# Exploring substitutions in a minibinder for a Fusobacterium ACT domain protein

Our target is the UPF0735 ACT domain-containing protein NCTC10723_01713, from Fusobacterium.

Target sequence: MKGKYLIVDKSILPDYFEKVIEVRNFLRDGKFQNVSDAVKEVGISRSTYYKYKDFIFSPSDSNIGRKVLLSIMLEDKKGALSEVLNFLYSVDCNIITINQNIPINKVASITISMDISDTKLVIEEILSKLRSIKNVVSSKLIALE

Starting minibinder: GVPLEDLLFINVPPDPEDPNAPSAMLTLEPFSEADRREIIAEIRRYTPPDGEDGLSMPEQAWGMARVARRMNARLAAQ

The two are predicted to dock like this:
Amino acid sequence: MKGKYLIVDKSILPDYFEKVIEVRNFLRDGKFQNVSDAVKEVGISRSTYYKYKDFIFSPSDSNIGRKVLLSIMLEDKKGALSEVLNFLYSVDCNIITINQNIPINKVASITISMDISDTKLVIEEILSKLRSIKNVVSSKLIALE
Amino acid sequence: GVPLEDLLFINVPPDPEDPNAPSAMLTLEPFSEADRREIIAEIRRYTPPDGEDGLSMPEQAWGMARVARRMNARLAAQ
């Protein structure tokens, strides 16, 4: 799986994009043993599944890109950034760059680029756990390669 | 912003017209109603209703990525 992604809101796309992911999950989870049964249950053609299966992914797929760019909004309090960095380090994310913007209304935006090849977490888990950190206002995925 | 579970990731092969194009994001939330309508119309030109007719998936991905870059550039200029 190489390179670049378009990260898209599901609501913009026809339903068959999401159905391709659904078929993949049924096959991976063992609910169906062959493609024919899985596509019939989900409601797309076999040809549609094969056309898109190598291009369309969910945030829970472990094989989508390993270089990540995040935007994190922090309250401007002592130790807030350190706690974020310590968490990312603890889950084996390799931080490449950190850029911090000037705080506005005591909230600072930071942009972190990192290589997540060595982590056991999927990107959904990383973002969820970041949001649970005290003084983290939000975390967003900006890019994935 | 948009919850992570509402997003899909489409792999975009190197685009012959822009082989070094970066990854892009396309969500409706920051756009005006007029721009949202344009985004939807433009994306639908690259996404046939049942997925079986029309462009190859690389061609669809390139088209959609170009729409995303154009609309994001318009937003940034406002």
């Amino acid at each position: 799986m190489k390179g670049k992604y378009l990260i898209v809101d599901k609501s913009i796309l026809p339903d068959y994009f999401e159905k391709v992911i659904e078929v993949r999950n049924f096959l991976r989870d063992g609910k169906f043993q062959n493609v024919s049964d899985a596509v019939k249950e989900v409601g797309i053609s076999r040809s549609t599944y094969y056309k898109y299966k190598d291009f369309i992914f969910s945030p829970s797929d472990s094989n989508i890109g390993r270089k990540v760019l995040l935007s994190i909004m922090l309250e401007d309090k002592k130790g807030a950034l350190s706690e974020v960095l310590n968490f990312l380090y603890s889950v084996d994310c390799n931080i490449i760059t950190i850029n911090q913007n000037i705080p506005i209304n005591k909230v600072a935006s930071i942009t972190i680029s990192m290589d997540i090849s060595d982590t056991k977490l999927v990107i959904e888990e990383i973002l969820s756990k970041l949001r649970s950190i005290k003084n983290v206002v939000s975390s967003k995925l900006i890019a994935l390669e | 912003g948009v919850p992570l579970e509402d997003l899909l990731f489409i792999n975009v092969p190197p685009d012959p017209e822009d082989p070094n194009a970066p990854s892009a994001m396309l969500t409706l939330e920051p756009f005006s109603e007029a721009d949202r309508r344009e985004i939807i119309a433009e994306i639908r030109r690259y996404t046939p209703p049942d997925g079986e007719d029309g462009l190859s998936m690389p061609e669809q991905a390139w088209g959609m990525a170009r729409v995303a870059r154009r609309m994001n550039a318009r937003l940034a200029a406002q």

Every structure and outcome here comes from a predictive model, and no binding has been measured.

## S56W+A65L

We begin by enlarging two binder residues: Ser56, in a loop grazing target Lys51, and Ala65, in the second helix just within reach of target Leu6.

The mutant ranks about level with the starting design, which remains our parent sequence. Trp56 finds no steady partner and Leu65 still only brushes Leu6, so the added bulk apparently buries little target surface.

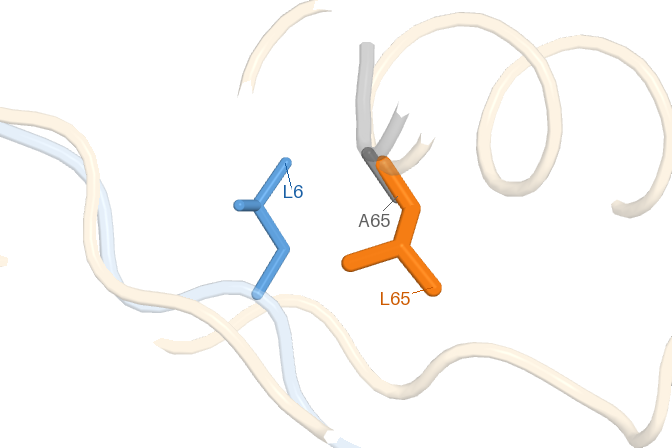
A65L beside target Leu6, with the old side chain gray, the new one orange and target residues blue. In every panel, a dashed line is a polar contact in that particular model; the text follows the consensus of the predictions, so the two can differ.

## L8I+N11Y

Now to the binder's first strand. Leu8 pairs its backbone with target Val8 and lies against Lys10, Leu13, Phe17 and Ile21. Binder Asn11 hydrogen-bonds to the backbone of target Lys4 and touches Tyr5 and Phe55.

This mutant scores above the parent sequence and replaces it. Ile8 keeps the old contacts and adds target Glu18. Tyr11 lies against target Tyr5 and Phe55 and hydrogen-bonds to the Gly3 backbone. Isoleucine favors strands and tyrosine suits aromatic neighbors, so either could be helping. Binder Asp6 also gains a salt bridge to target Lys10.

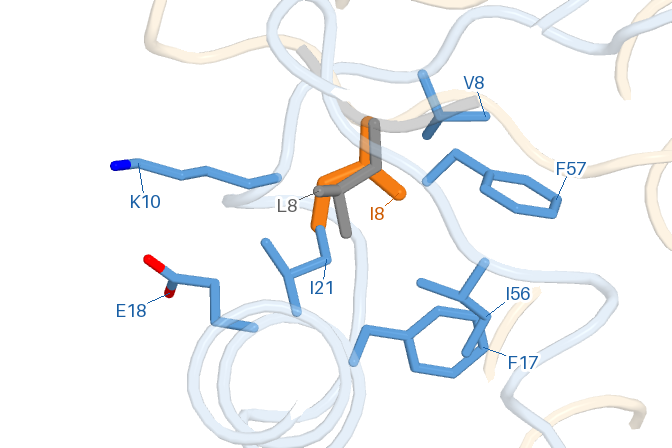
L8I among target Val8, Lys10, Phe17, Glu18 and Ile21.

## L4F+S23V

Both positions lie in binder loops. Leu4 rests on target Pro59, Glu124 and Leu127, while Ser23 hydrogen-bonds to the backbones of target Tyr5 and Leu144.

The pair is predicted to destabilize the complex, so we leave it behind. Phe4 trades target Pro59 for Arg131, and Val23 touches target Lys4 but makes neither hydrogen bond. Losing the serine hydroxyl is a plausible cost.

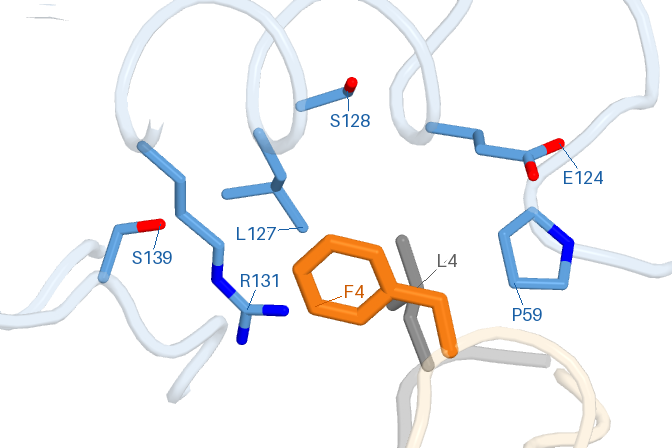
L4F near target Pro59, Glu124, Leu127 and Arg131.

## V12F+I43K

Binder Val12 ends the first strand, backbone-paired with target Lys4. Ile43, in the binder's first helix, leans on target Ile12.

By the model, this mutant is less likely to bind. Yet Phe12 gains contact with target Lys4, Tyr5 and Leu6, and Lys43 hydrogen-bonds to the Ile12 backbone. Perhaps a charge sits poorly against that isoleucine, or the new ring disturbs the following loop, where binder Pro13, Pro14 and Ala21 all lose contacts.

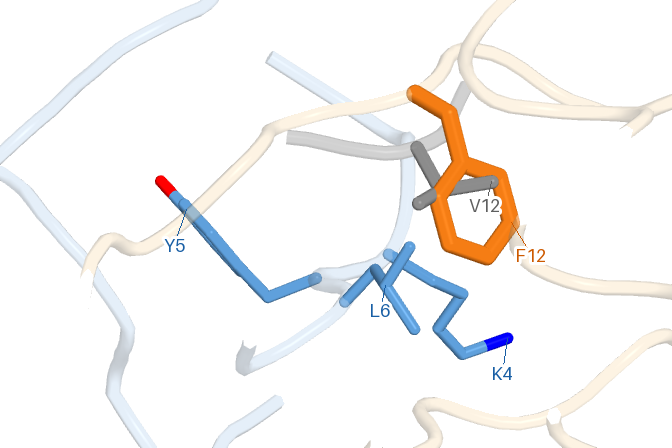
V12F beside target Lys4, Tyr5 and Leu6.

## I8W+S23N

We return to binder Ile8, nestled against target Leu13, Phe17 and Ile21, and binder Ser23, bonded to the target backbone at Tyr5 and Leu144.

The mutant ranks lower. Trp8 reaches farther, to target Ile56 and Ser58, but Asn23 loses the serine's hydrogen bonds and binder Asp6 loses its salt bridge. Both mutants that replace Ser23 fall behind, suggesting that its small hydroxyl group fits well, though neither changes it alone.

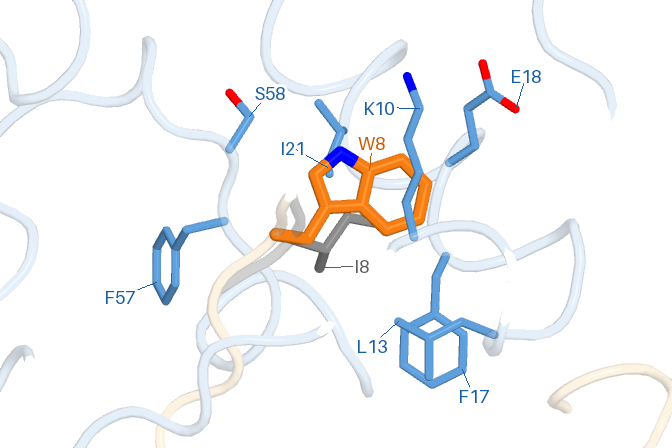
I8W among target Leu13, Phe17, Ile21 and Ser58.

## M25Y+R44F

Next come two aromatic substitutions. Met25, on the binder's second strand, touches target Ile7, and Arg44, in its first helix, skims target Ile12 and Pro14.

Predicted binding is essentially unchanged, and the parent sequence stays. Tyr25 touches the same Ile7, while Phe44 has no lasting contact. Neither ring seems to offer the target anything new.

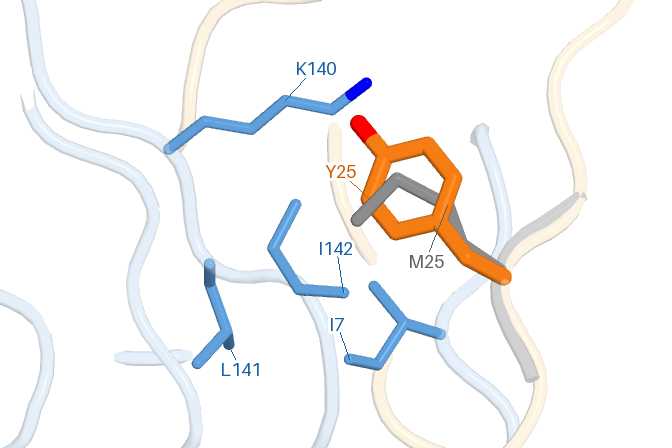
M25Y near target Ile7, Lys140, Leu141 and Ile142.

## P13S+P58V

Here we replace two binder prolines that both touch target Phe55: Pro13, just past the first strand, and Pro58, in the second helix.

We get a mutant that is expected to be a weaker binder. Ser13 makes a backbone hydrogen bond with target Lys4, but neither new residue holds on to Phe55. Uncovering that ring, or giving up proline's rigidity, could explain the drop.

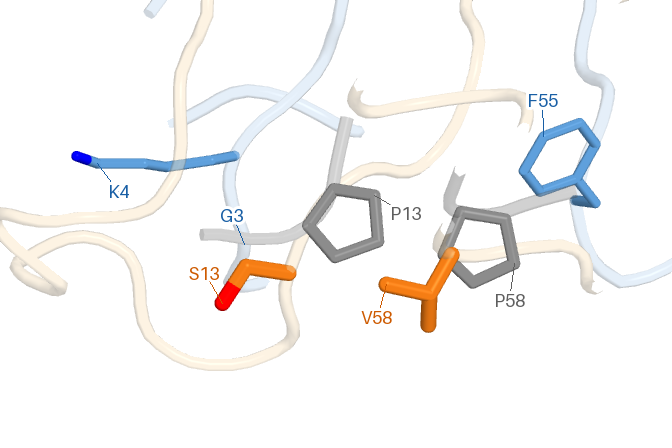
P13S+P58V with target Gly3, Lys4 and Phe55.

## Y11D+P49Y

Binder Tyr11 spans target Gly3, Tyr5 and Phe55, whereas Pro49, in a binder loop, hardly reaches target Tyr16.

This one scores below the parent sequence. Asp11 retains Phe55 but loses Gly3 and Tyr5, and Tyr49 settles on no target residue. A short, charged side chain is probably a poor match for the aromatic patch around position 11.

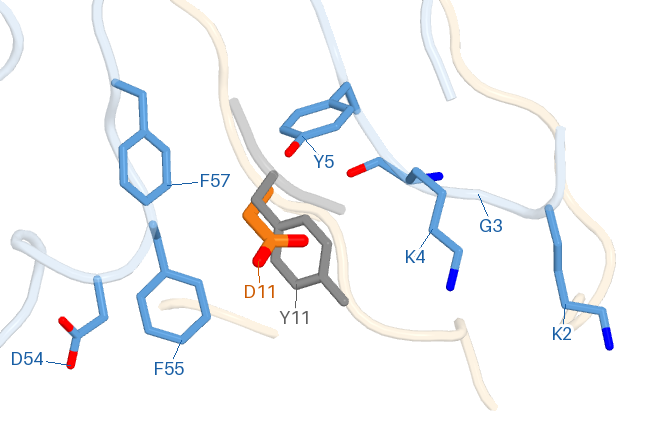
Y11D near target Gly3, Tyr5, Asp54 and Phe55.

## D6V+F9W

Asp6, in the binder's opening loop, forms the salt bridge to target Lys10. Binder Phe9 points from the first strand into a pocket that includes target Ile7, Phe57, Pro59, Ile64, Ile123, Leu141 and Leu144.

The model makes this mutant less likely to bind. Val6 keeps the backbone hydrogen bond but cannot pair charges. Trp9 gains target Tyr5 and loses Ser58, Ile123 and Leu141. Its larger ring may fit awkwardly, although we cannot separate the two substitutions.

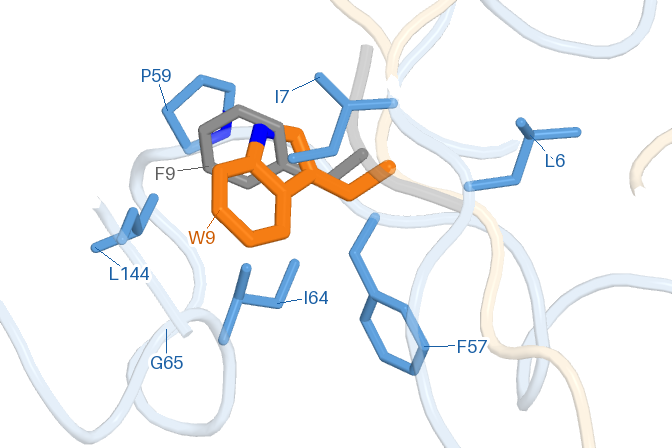
F9W among target Ile7, Phe57, Pro59, Ile64 and Leu144.

## M25R+T47A

Consider binder Met25 again, against target Ile7, together with Thr47, in a binder loop over target Pro14 and Phe17.

These substitutions are predicted to stabilize the complex, and both enter the parent sequence. Arg25 keeps Ile7, lies along target Lys140 despite their like charges, and hydrogen-bonds to the backbone of target Leu141. Ala47 preserves the threonine's contacts. Arginine's long stem and polar tip offer a tempting explanation, but binder Arg44 also gains a bond to the target Leu13 backbone, and binder Met64 meets target Phe17.

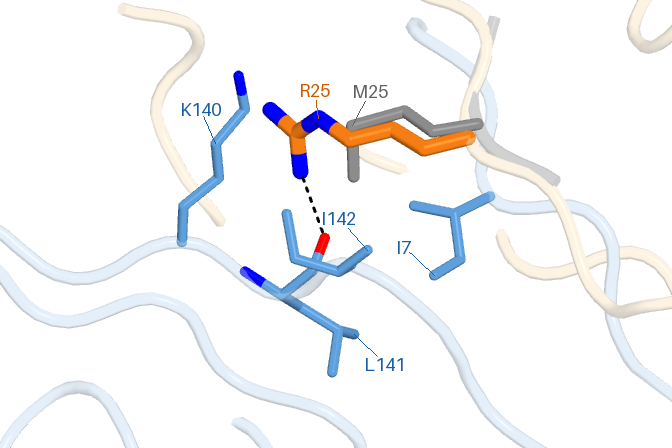
M25R beside target Ile7, Lys140, Leu141 and Ile142.

## F9M+I10V

These are neighbors on the binder's first strand. Phe9 occupies its hydrophobic pocket, and Ile10 faces target Leu6, Leu13 and Phe17.

The mutant ranks far lower than the new parent sequence. Backbone pairing survives, but Met9 loses target Ile7, Ser58, Ile123 and Leu141, and the Val10 side chain reaches only Phe17. Thinning the hydrophobic contact on both faces of the strand at once may be what costs so much.

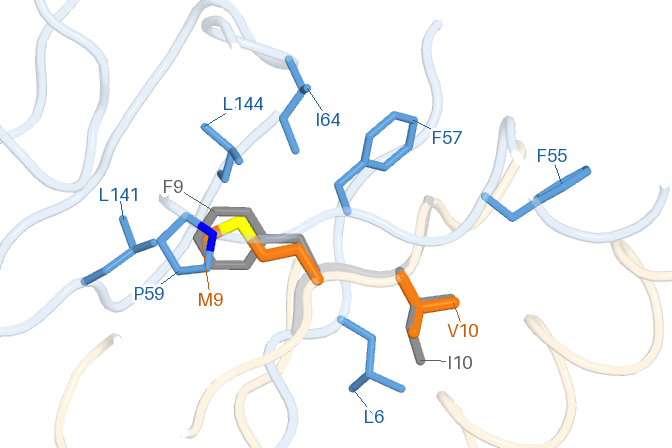
F9M+I10V with target Leu6, Phe57, Pro59, Ile64 and Leu144.

## R25Y+A68K

Binder Arg25 links target Ile7, Lys140 and Leu141. Ala68, in the binder's second helix, lightly brushes target Leu6.

A much weaker binder is expected here. Tyr25 touches target Ile7 and Ile142 but lacks the bond to Leu141, and Lys68 finds no steady partner. The missing bond may matter, and so may a bulky charge near Leu6, which loses its side-chain contact with binder Ile10.

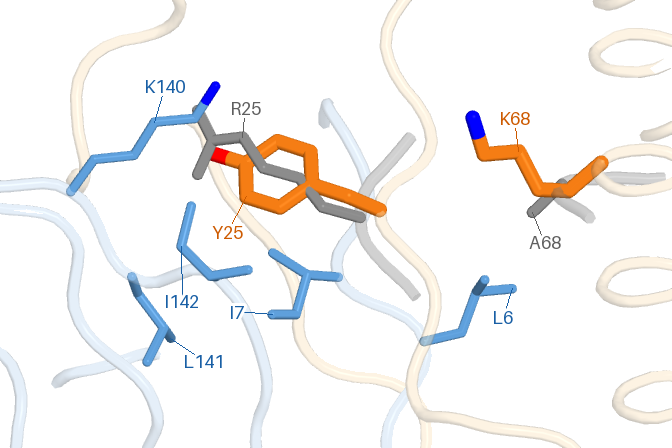
R25Y+A68K with target Leu6, Ile7, Lys140, Leu141 and Ile142.

## Y11S+M64G

Now we shrink binder Tyr11, which covers target Gly3, Tyr5 and Phe55, and binder Met64, which reaches target Phe17 from the second helix.

This mutant scores far below the parent sequence. Ser11 keeps Tyr5 and Phe55 but loses Gly3, while Gly64 gives up Phe17 and merely grazes target Leu6. Both remove side-chain surface, a likely cost, and glycine may also loosen the helix.

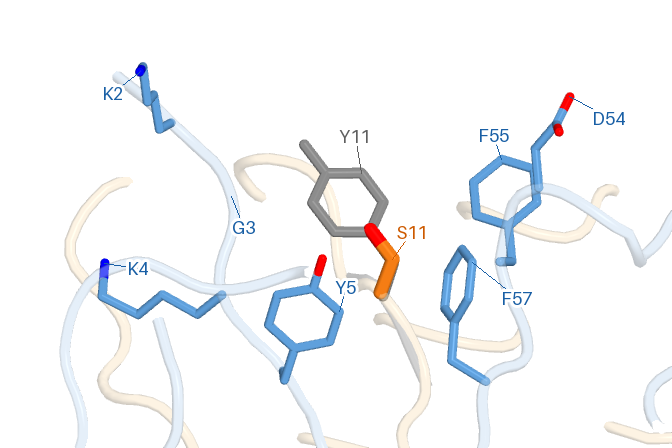
Y11S near target Gly3, Lys4, Tyr5 and Phe55.

## M57F+A65S

In the binder's second helix, Met57 lies against target Tyr52 and Phe55, and Ala65 sits at the edge of target Leu6.

The ranking hardly moves, so we keep the parent sequence. Binder Phe57 meets the same aromatic pair and Ser65 contacts Leu6 more fully, but binder Pro13 and Pro58 slip off Phe55. The gains and losses may simply cancel.

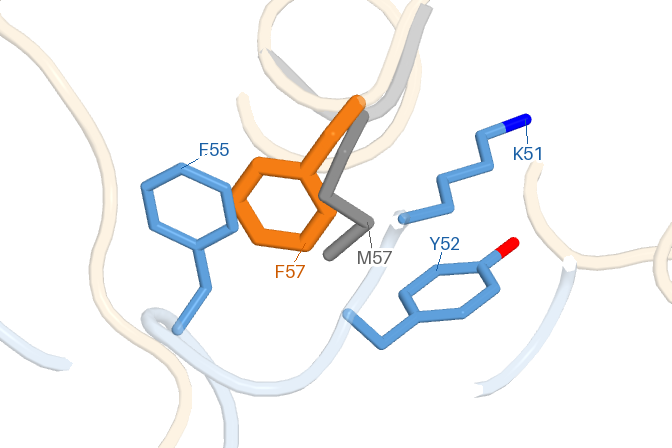
M57F beside target Lys51, Tyr52 and Phe55.

## V2R+P13F

Back in the binder's loops, Val2 touches target Asp9, and Pro13 rests on target Phe55.

Together, the substitutions are predicted to destabilize the complex. Arg2 forms no lasting contact, even with an aspartate nearby, while Phe13 still touches Phe55. Binder Asp6 also loses its salt bridge. Both mutants that replace Pro13 rank lower, hinting that its backbone constraint matters, though neither isolates it.

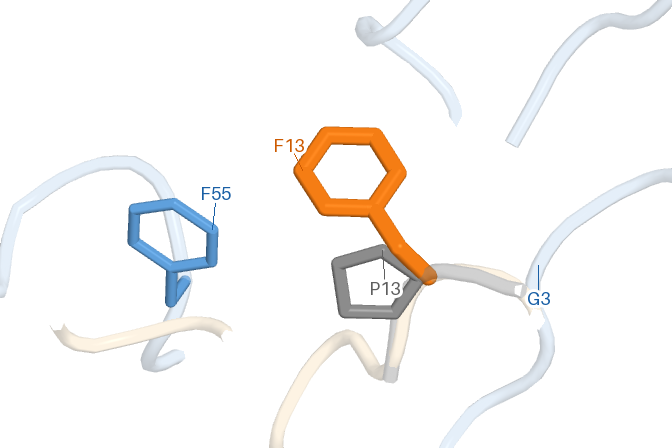
P13F near target Gly3 and Phe55, with the old binder laid onto the new pose.

## A47V+M57I

This mutant puts branched side chains at binder Ala47, over target Pro14 and Phe17, and binder Met57, against target Tyr52 and Phe55.

By the model, it is about as likely to bind as the parent sequence, which we retain. Both positions keep their partners, and Ile57 adds target Lys51. They appear to accept several hydrophobic shapes.

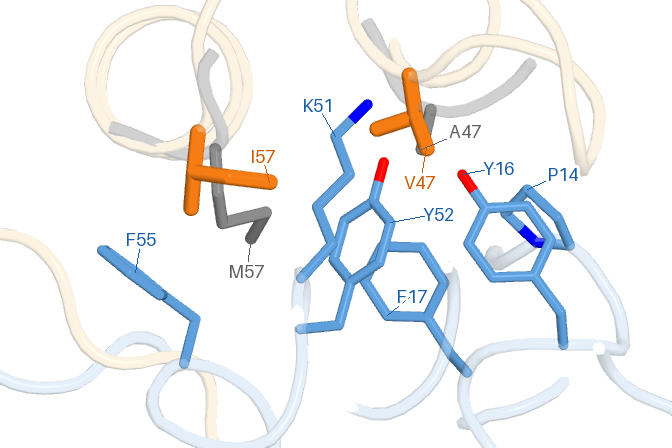
A47V+M57I with target Pro14, Phe17, Lys51, Tyr52 and Phe55.

## L26M+S56R

Leu26, on the binder's second strand, pairs its backbone with target Ile7 and Asp9 and touches Ile12. Binder Ser56 just skirts target Lys51.

The mutant scores on a par with the parent sequence and is not carried forward. Met26 loses Ile12 but preserves the pairing, and Arg56 stays peripheral. At position 26, the backbone may count for more than the side chain.

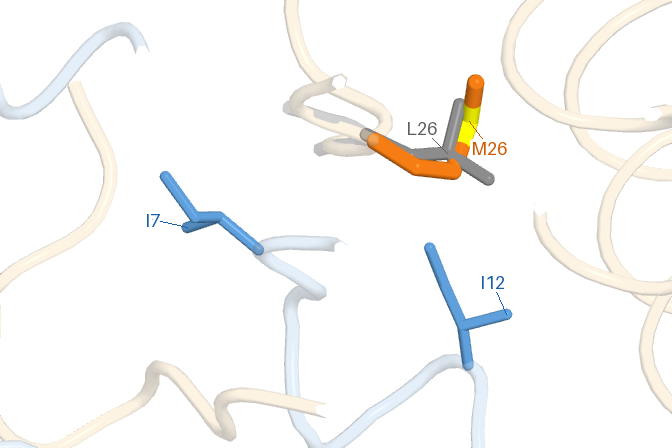
L26M beside target Ile7 and Ile12.

## D6N+R44K

Binder Asp6 holds its salt bridge to target Lys10. In this parent sequence, binder Arg44 hydrogen-bonds to the backbones of target Ile12 and Leu13 and touches Pro14.

Predicted stability stays about the same, and so we keep the parent sequence. Asn6 retains its backbone bond without the salt bridge, and Lys44 makes no steady contact. The lost interactions seem dispensable, perhaps because water competes for them. That makes the salt bridge a doubtful explanation for earlier drops.

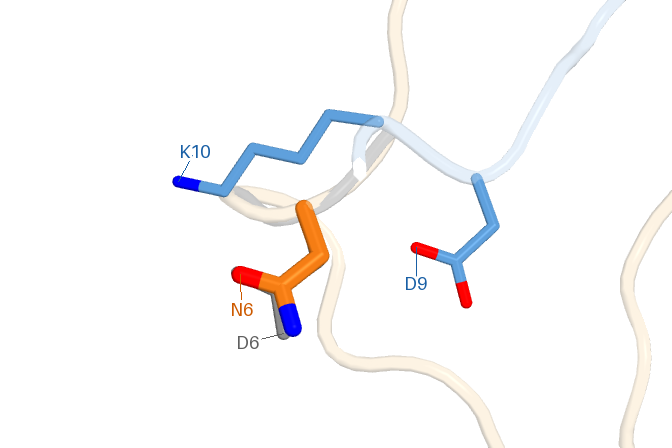
D6N near target Asp9 and Lys10.

## F9L+A68V

We revisit binder Phe9, in the pocket around target Ile7 and Phe57, along with binder Ala68, on the fringe of target Leu6.

The mutant ranks alongside the parent sequence and does not replace it. Leu9 keeps target Ile7, Phe57, Ser58 and Pro59 but loses the rest of the pocket, while Val68 settles against Leu6. That new contact may compensate, or the retained part of the pocket may be enough: leucine holds both Ile7 and Ser58, which neither methionine nor tryptophan manages.

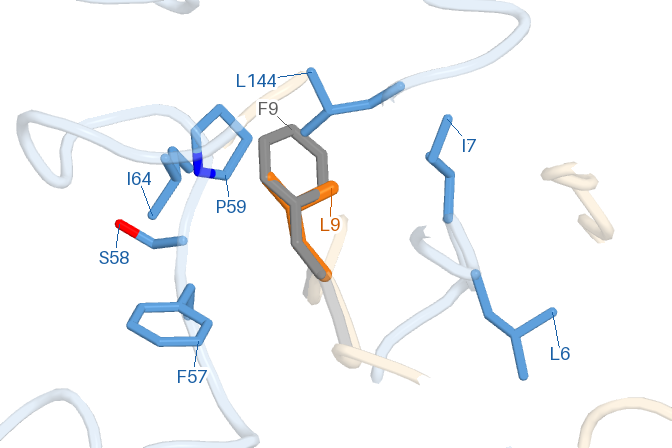
F9L among target Ile7, Phe57, Ser58, Pro59 and Ile64.

## L8I+N11Y+M25R+T47A

Our best design carries these four substitutions and ranks far higher than the start, with a confidently predicted interface.

Final sequence: GVPLEDLIFIYVPPDPEDPNAPSARLTLEPFSEADRREIIAEIRRYAPPDGEDGLSMPEQAWGMARVARRMNARLAAQ

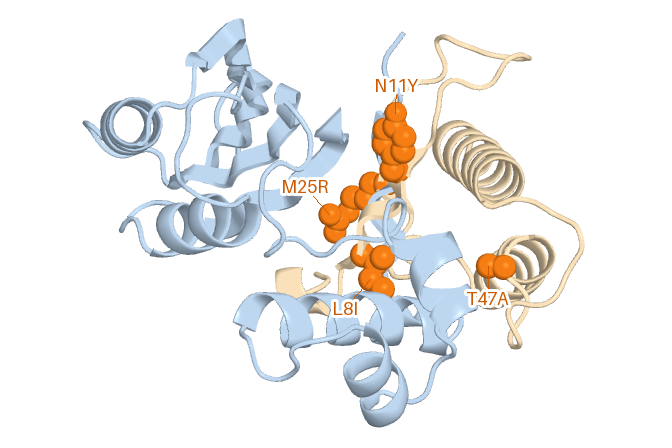
The whole final complex, with the target pale blue, the binder pale orange and side chains that differ from the start as orange spheres.

So what does this target want? Because the substitutions come in pairs, our reading of each position is an inference. The predictions favor a binder whose two strands, around positions 8 to 12 and 24 to 26, pair with the target backbone. On the first, they favor isoleucines at 8 and 10 against target Leu13 and Phe17, phenylalanine or possibly leucine at 9, and tyrosine at 11 across target Gly3, Tyr5 and Phe55.

Around that core, they favor binder Ser23 and Arg25, which hydrogen-bond to the target backbone, binder Pro13 and Pro58 beside target Phe55, and binder Met64 against target Phe17. Binder position 47 accepts alanine or valine, position 57 takes various hydrophobic residues, and the salt bridge at 6 looks optional.

The predictions argue against tryptophan at binder positions 8 or 9, short polar residues at 11, trimming 9 and 10 together, lysine at 43 or 68 beside hydrophobic target residues, and glycine at 64. They tend to favor side chains that fit the existing surface over ones that simply add bulk.